The target is a bacterial DUF1016 N-terminal domain-containing protein.

Target sequence: MKKDDITALYTPDFIQEIKRIVTNARQKAYAAINSAMVEAYWQMGKRIVEQEQQGKDRADYGSQLLKSLSKELTAEFGKGFPVNSLYYFRQFYLAFPEKLPTAWGILTCHITSVC

Starting binder sequence: DDDDDYNKIFKEFLKFLKKMEKKMLKIAKLKDSGEKKIAKKEKKKAMKEYKKFAKKMKKKLKKAIKKNPSDDAEFLKEFITRILNNLKTLIKAL

Predicted structure:
Amino acid sequence: MKKDDITALYTPDFIQEIKRIVTNARQKAYAAINSAMVEAYWQMGKRIVEQEQQGKDRADYGSQLLKSLSKELTAEFGKGFPVNSLYYFRQFYLAFPEKLPTAWGILTCHITSVC
Amino acid sequence: DDDDDYNKIFKEFLKFLKKMEKKMLKIAKLKDSGEKKIAKKEKKKAMKEYKKFAKKMKKKLKKAIKKNPSDDAEFLKEFITRILNNLKTLIKAL
């Protein structure tokens, strides 16, 4: 229906407020999911590195670990856990090895209200 | 080798993340010490640097994927993009 052809049911301010509410809700949900996934990447990398330390006495343990883990995760969760993804998680943790007291971890806590 | 391209992209990405971590910690310290004007200026500089890097990384990933597409390459693109989006949110929240 054209704006000129109907009796105004509401002002443009009403429509803009409704649109803003929807947009803000979508942006908050996206940011929360995104933040949770980034923390998961870091946590998986941490556990992989810790596991590698436990098996460091065995030759090729690290590469065998990532292959076996990729197989198990793929079986459970499907596509999305190739060996290279696990390598990226590991390297992400190694770049930030402190127990998330960094600005990155602190800021993520504040955004999610989970500390 | 094509894997070398992705490894270079990933290393550059991690180096940038580490640089931005230092900048965000500096901004947080400035705010804690009451240096609000300086913190706001440094926040603007950090966001500008973020936008420059994000644009560059997007172009590098697009070019590398066009040259050598794979499921691994699409995952790396998603991984980098998600972390960069999270970083943008963190800088804005400072």
């Amino acid at each position: 229906m054209k704006k000129d052809d109907i009796t105004a049911l509401y002002t443009p301010d009403f429509i803009q407020e409704i649109k803003r509410i929807v947009t803000n809700a979508r942006q908050k949900a996206y940011a929360a999911i995104n933040s949770a996934m980034v923390e998961a990447y870091w946590q998986m990398g941490k556990r992989i590195v810790e596991q590698e330390q436990q098996g460091k006495d065995r030759a090729d343990y690290g590469s065998q670990l990532l292959k076996s883990l990729s197989k198990e995760l793929t079986a459970e969760f499907g596509k999305g856990f190739p060996v290279n993804s696990l390598y990226y998680f590991r390297q992400f943790y190694l770049a930030f090895p402190e127990k998330l007291p960094t600005a990155w971890g602190i800021l993520t806590c504040h955004i999610t209200s989970v500390c | 080798d094509d894997d070398d391209d992705y490894n270079k992209i990933f290393k550059e990405f991690l180096k940038f993340l580490k640089k931005m971590e230092k900048k965000m910690l500096k901004i947080a310290k400035l705010k804690d010490s009451g240096e609000k004007k300086i913190a706001k200026k440094e926040k603007k500089k950090a966001m500008k640097e973020y936008k420059k890097f994000a644009k560059k990384m997007k172009k590098k990933l697009k070019k590398a994927i066009k040259k050598n597409p794979s499921d691994d390459a699409e995952f790396l693109k998603e991984f980098i993009t998600r972390i960069l989006n999270n970083l943008k949110t963190l800088i804005k929240a400072l």

Every structure and every verdict on binding here is computed, and none is measured.

The first mutant carries L17I, L90T and L94V, and is predicted to underperform its parent, the starting design. In the binder's first helix, I17 keeps the target's F96 but trades F92 for W104. In the third helix, L90 lies against the target's W104, L107 and I111, whereas the smaller, polar threonine reaches only L107. Just beyond that helix, V94 shifts from L107 to I111. Thinner coverage of this hydrophobic patch may be the cost.

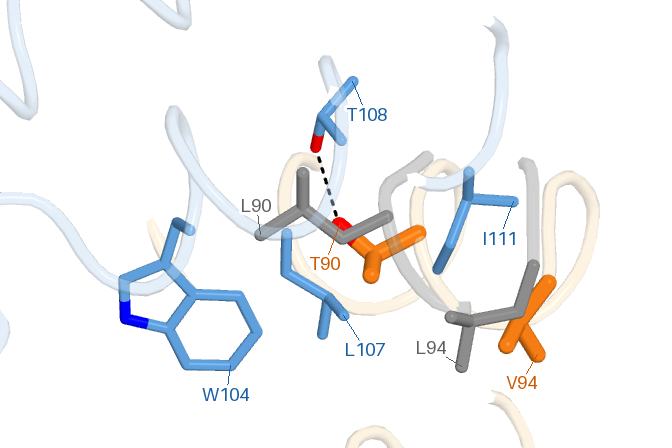
L90T and L94V beside target W104, L107, T108 and I111, with old side chains gray, new ones orange and target residues blue. Here and below, any dashes link polar atoms that lie close in one sampled model; the text goes by what most predictions agree on, which may be fewer bonds.

For L14W, I83W and T89W together, the predicted call is far worse. In the parent, L14 rests on the target's A95, I83 sits among V38, Y41 and F92, and T89 only grazes I111. The mutant cannot be placed reliably on the target, so its contacts are unknown. Tryptophan is the largest side chain, and crowding at any of these sites is plausible.

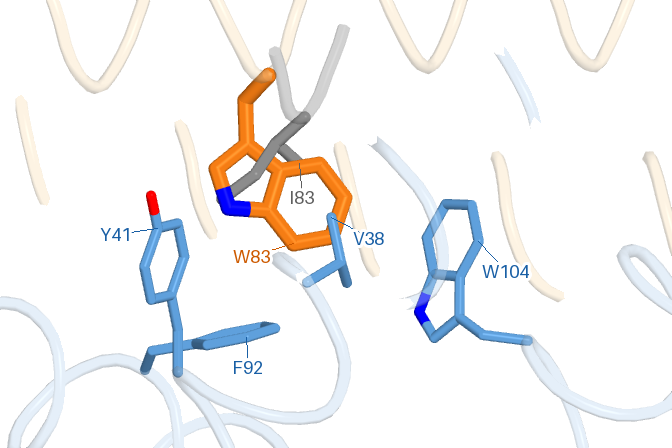
I83W with target V38, Y41, F92 and W104.

The model says D72E, R82Q and L87Y greatly weaken the interface. All lie in the binder's third helix. E72 still touches the target's N84 but loses the aspartate's hydrogen bond to it. R82 lies along the target's N34, M37 and Y41 and hydrogen-bonds to N34 and Y41; the shorter glutamine keeps only the Y41 bond. Y87 gains a contact with the target's W104, which apparently cannot offset the rest.

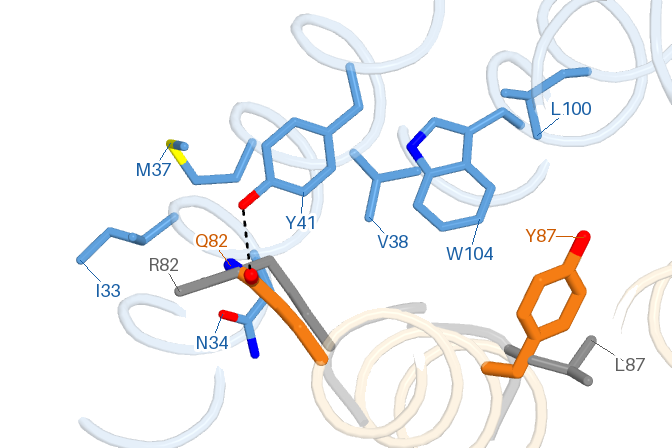
R82Q and L87Y near target N34, M37, V38, Y41 and W104.

For the K18E and L76I mutant, the predicted strength of binding shrinks. The binder's K18 donates a hydrogen bond to the backbone of the target's A95. Glutamate still touches F96 but cannot act as that donor. I76 meets the target's Y88 just as leucine does, so the lost bond is the more visible suspect, although the binder's L17 and I83 also slip from F92 and Y41, respectively.

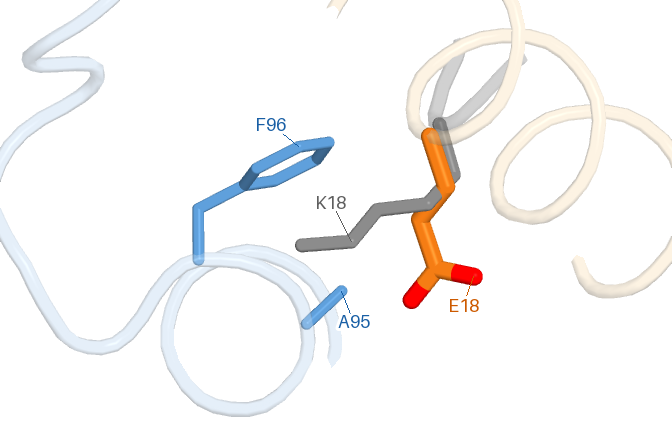
K18E beside target A95 and F96.

Once L17Y and K18Y are in the sequence, affinity is expected to be lower. Both tyrosines touch the target's F96, but position 17 gives up F92 and position 18 gives up the A95 hydrogen bond. The binder's E21 also leaves F96. Adding rings next to an aromatic target residue does not, by itself, ensure a better fit.

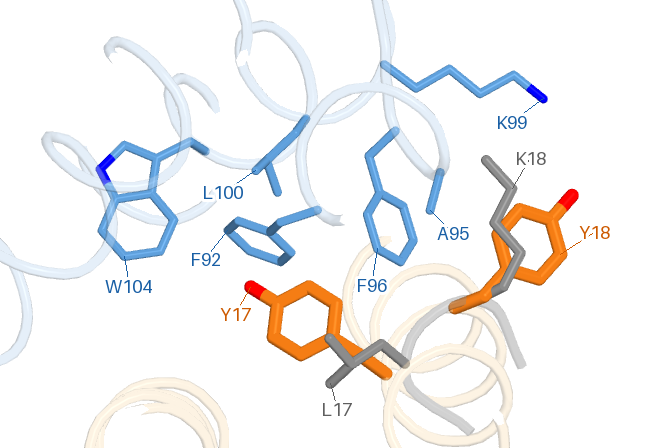
L17Y and K18Y near target F92, A95, F96 and W104.

The set F10V, L17I and L25E, all in the first helix, is predicted to fall short of the parent. F10 spans the target's Y88 and Q91, while the smaller valine reaches only Y88. I17 again swaps F92 for W104. The charged E25 hardly meets the target's A103, which leucine covers, and neighboring M24 loses L107. The deficit may be spread along the helix.

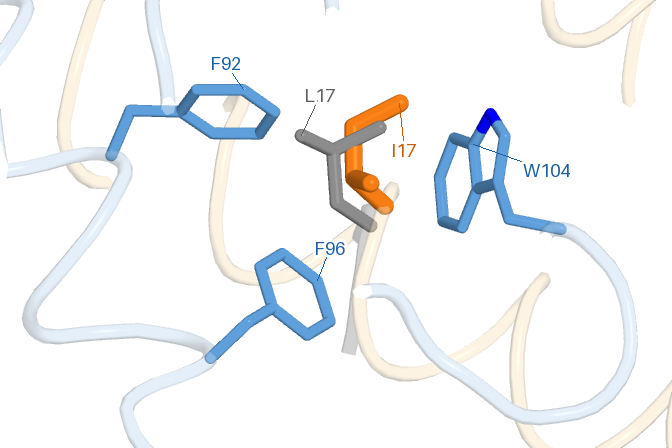
L17I with target F92, F96 and W104.

On K18R, R82Q and L90F, the computed verdict is far worse. R18 forms a salt bridge with the target's E98 but drops the bond to A95. Q82 hydrogen-bonds to Y41 and, through backbone, to N34, yet no longer lies against M37. F90 keeps the leucine's partners, while the binder's I83 comes away from V38 and Y41. Perhaps the bulkier ring props the helix off the surface, though no mutant tests it alone.

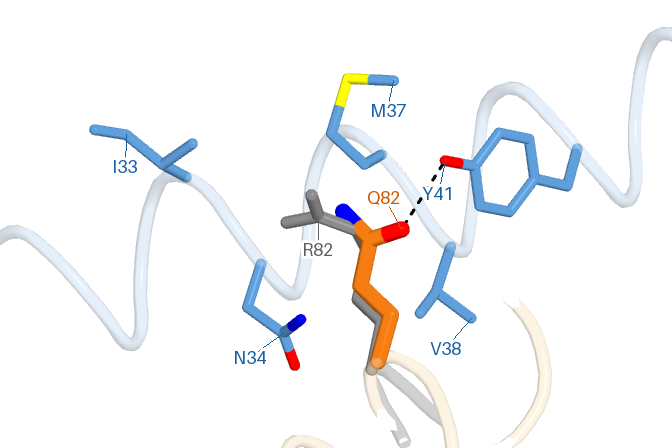
R82Q among target I33, N34, M37, V38 and Y41.

According to the model, D72S and F79M strengthen the interface. M79, in the third helix, occupies the same aromatic cluster as the phenylalanine: the target's Y41, Y88, F89 and F92. S72 gives up the hydrogen bond to N84 and only skims the surface, and R82 loses its bond to Y41. The contacts therefore do not explain the gain, though flexible methionine may settle among the rings more easily. This mutant becomes the parent.

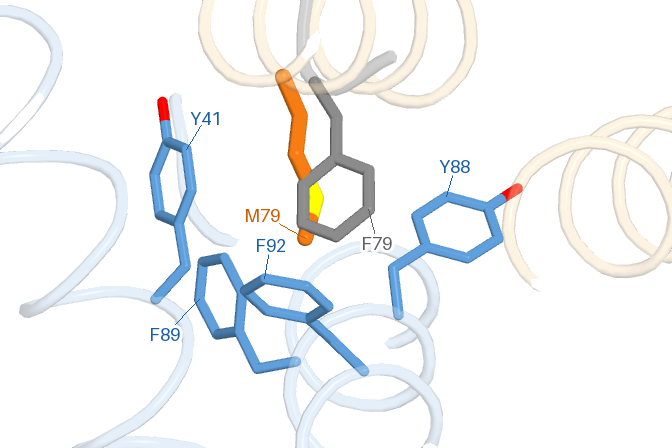
F79M with target Y41, Y88, F89 and F92.

With L14F, D71S and S72L, the predicted strength of binding drops sharply. In the new parent, L14 nestles against the target's Q91, F92 and A95, and D71 forms a salt bridge with the target's K79. Serine removes that charge, and leucine adds hydrophobic bulk at position 72, where there is little contact. No dependable binding arrangement emerges, so the cause stays open.

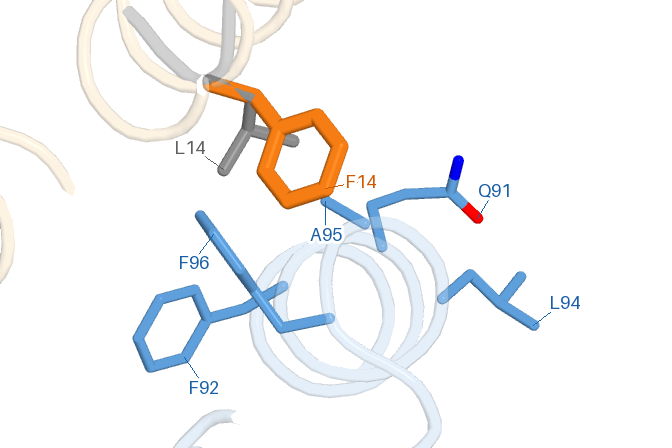
L14F near target Q91, F92, A95 and F96, with the mutant laid onto the parent's pose.

Once L14F, N86D and A93F are introduced, expected affinity is much lower. F14 keeps only the target's A95, losing Q91 and F92, which suggests that a ring fits this site less well than leucine. D86 keeps the asparagine's contact with the target's V38 and adds S35, but puts a charge beside a hydrophobic side chain. F93, despite its size, finds no lasting partner.

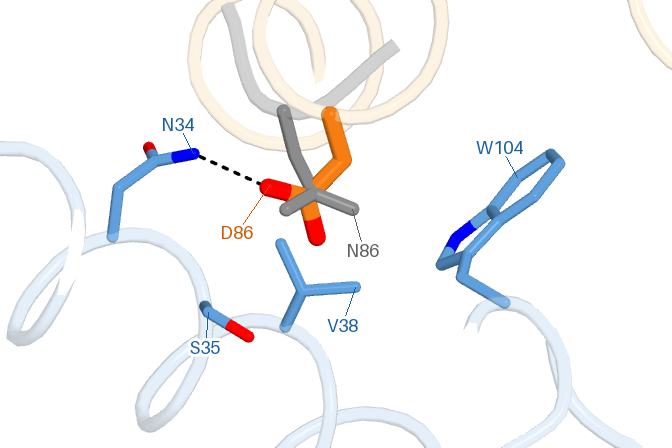
N86D near target N34, S35, V38 and W104.

The pair F75N and N86S is predicted to roughly match the parent. The binder's F75 lies against the target's Y41, S85 and F89, whereas N75 meets G80 in a target loop. S86 trades contact with V38 for a hydrogen bond to W104, and the binder's N7 gains one to Y88. Either the ring at position 75 contributes little or these bonds compensate for it. The parent is retained.

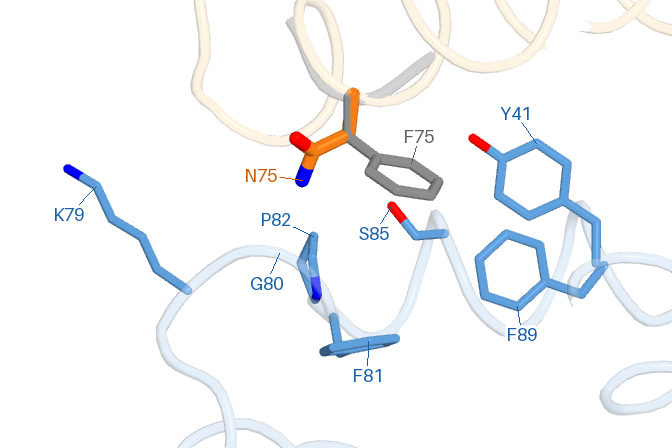
F75N near target Y41, G80, S85 and F89.

For F75N, R82H and L90V, the predicted call is better. N75 again meets the target's G80. H82 preserves the arginine's hydrogen bond to N34 and its contacts with M37 and Y41, using a compact ring. V90 stays hydrophobic, keeping W104 and exchanging I111 for L107. Elsewhere, the binder's N7 bonds to Y88, L17 reaches W104 and N85 touches N34. Smaller side chains may let the helices seat more closely, but no single substitution can claim the gain. All three are carried into the new parent.

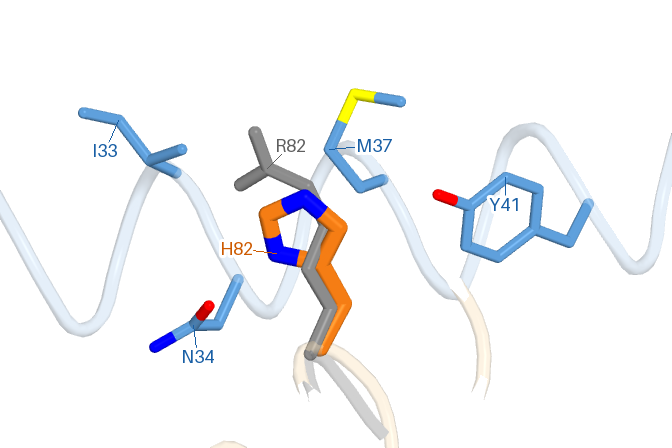
R82H with target I33, N34, M37 and Y41.

The model says Y6I, K18R and I83Q weaken the interface considerably. Position 6 only brushes the target's Y88 either way, and this time R18 keeps the bond to A95. Q83 loses Y41 and places a polar amide between the target's V38 and F92, where it is likely to be poorly satisfied. The salt bridge from the binder's D71 to K79 also disappears.

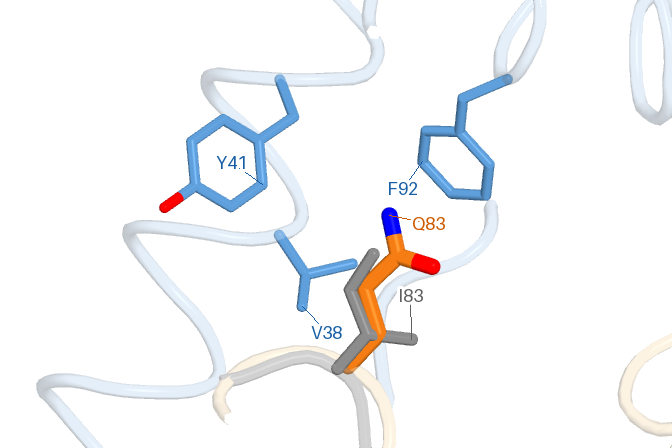
I83Q with target V38, Y41 and F92.

For the L14E and H82N mutant, predicted binding strength falls steeply. E14 retains only the target's A95 and brings a charge to a site that leucine fills with hydrocarbon. N82 hydrogen-bonds to Y41 but abandons N34 and M37, and D71 again loses its salt bridge. As with glutamine, an amide at position 82 seems unable to both bond and cover the surface as histidine does.

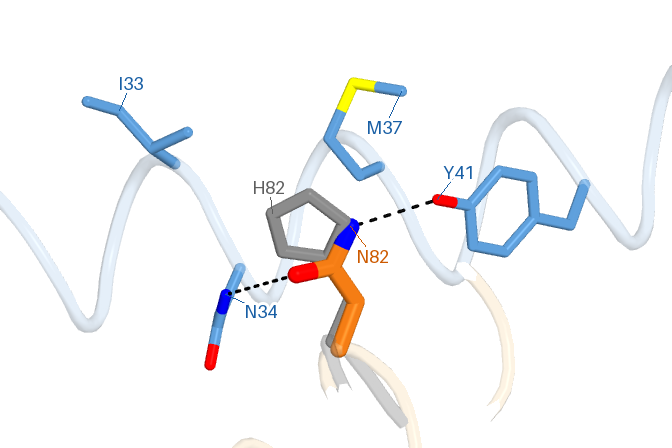
H82N beside target I33, N34, M37 and Y41.

With E78S and M79L in place, affinity is expected to be much lower. Position 78 is marginal to the target's Y41 before and after. L79 keeps Y41 and F89 but misses Y88 and F92, and the binder's H82 switches its hydrogen bond from N34 to Y41. Leucine is as hydrophobic as methionine, so its shorter, branched shape is the likelier problem.

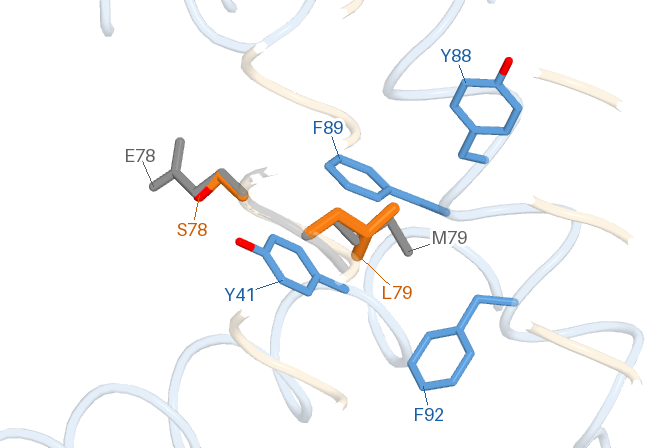
M79L and E78S near target Y41, Y88, F89 and F92.

The set D3V, L17Q and E21A is predicted to trail the parent by a wide margin. D3 is peripheral, but the binder's L17 sits against the target's F92, F96 and W104, with E21 also on F96. The mutant's position on the target is too uncertain to read contacts from. Making position 17 polar while trimming position 21 plausibly undermines the hold on these rings.

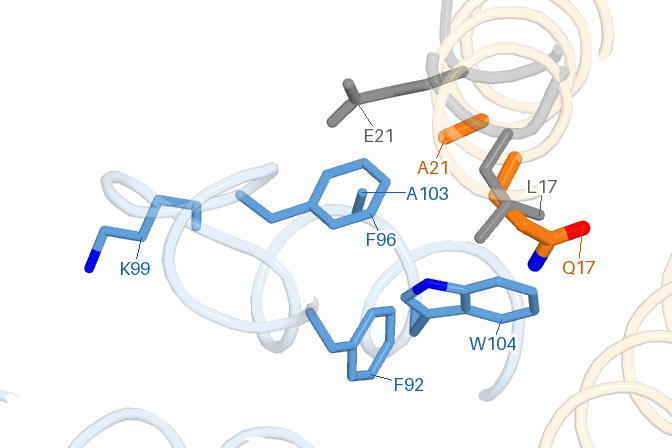
L17Q and E21A near target F92, F96, K99, A103 and W104.

On M79E, N85Y and L94V, the computed call is far worse. E79 hydrogen-bonds to the target's S85 but loses Y88 and F92, and a carboxylate among aromatic rings is probably costly to desolvate. The binder's Y85 adds contact with A31 while forfeiting the asparagine's hydrogen bond to Y30. V94 loses its hold on I111, and the whole binder shifts.

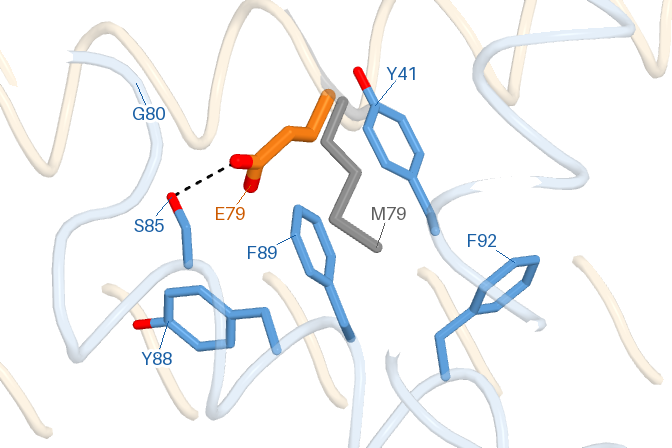
M79E among target Y41, S85, Y88, F89 and F92.

The model has L17F, I83Y and A93V weakening the interface severely. F17 keeps the leucine's partners and adds the target's P101, Y83 keeps V38, Y41 and F92, and V93 reaches H110. However, the binder's L14 loses Q91, E21 moves off F96 and M79 loses F92. The larger side chains may gain their own contacts by displacing well-fitted neighbors.

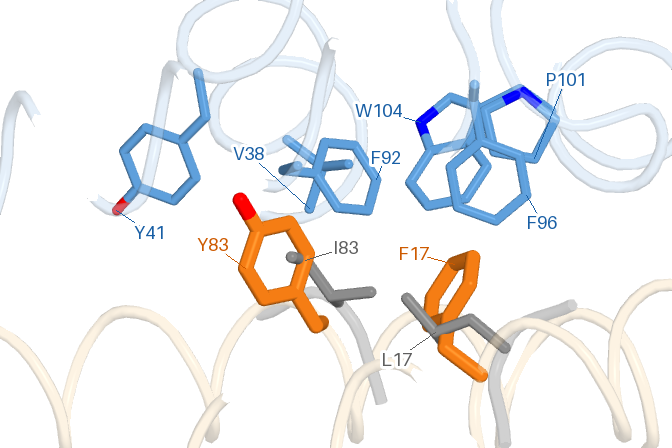
I83Y and L17F with target V38, Y41, F92, F96, P101 and W104.

The best design overall carries D72S, F75N, F79M, R82H and L90V. It is predicted to bind far better than the starting design, and its interface is modelled with confidence.

Final binder sequence: DDDDDYNKIFKEFLKFLKKMEKKMLKIAKLKDSGEKKIAKKEKKKAMKEYKKFAKKMKKKLKKAIKKNPSDSAENLKEMITHILNNLKTVIKAL

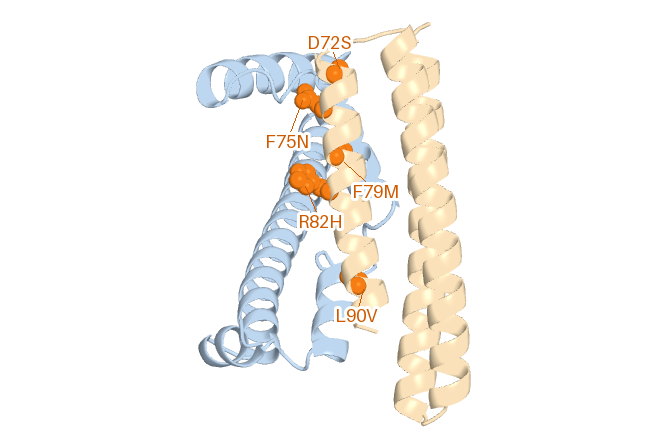
The final complex, with the target pale blue, the binder pale orange and the side chains that differ from the start as orange spheres.

The predictions favor a binder that covers this target's aromatic surface with medium-sized hydrophobic side chains, though each preference is inferred from substitutions made in combination. In the third helix, they favor methionine at 79 for the target's Y41, Y88, F89 and F92, isoleucine at 83 for V38, Y41 and F92, and valine at 90 for W104 and L107, with L94 just beyond it on I111. In the first helix, they favor phenylalanine at 10 against the target's Y88 and Q91, and leucines at 14 and 17 across F92, A95, F96 and W104.

Around this core, the favored polar contacts run from the binder's H82 to the target's N34, K18 to the A95 backbone, N85 to Y30, N7 to Y88 and D71 to K79. Small polar residues suffice at binder positions 72 and 75.

The predictions disfavor mutants with larger rings at binder positions 14, 17, 83 or 90, polar or charged side chains at those sites or at 79, leucine at 79, and amides at 82. They reward fit over size, and a new contact often fails to make up for disturbing the ones already in place.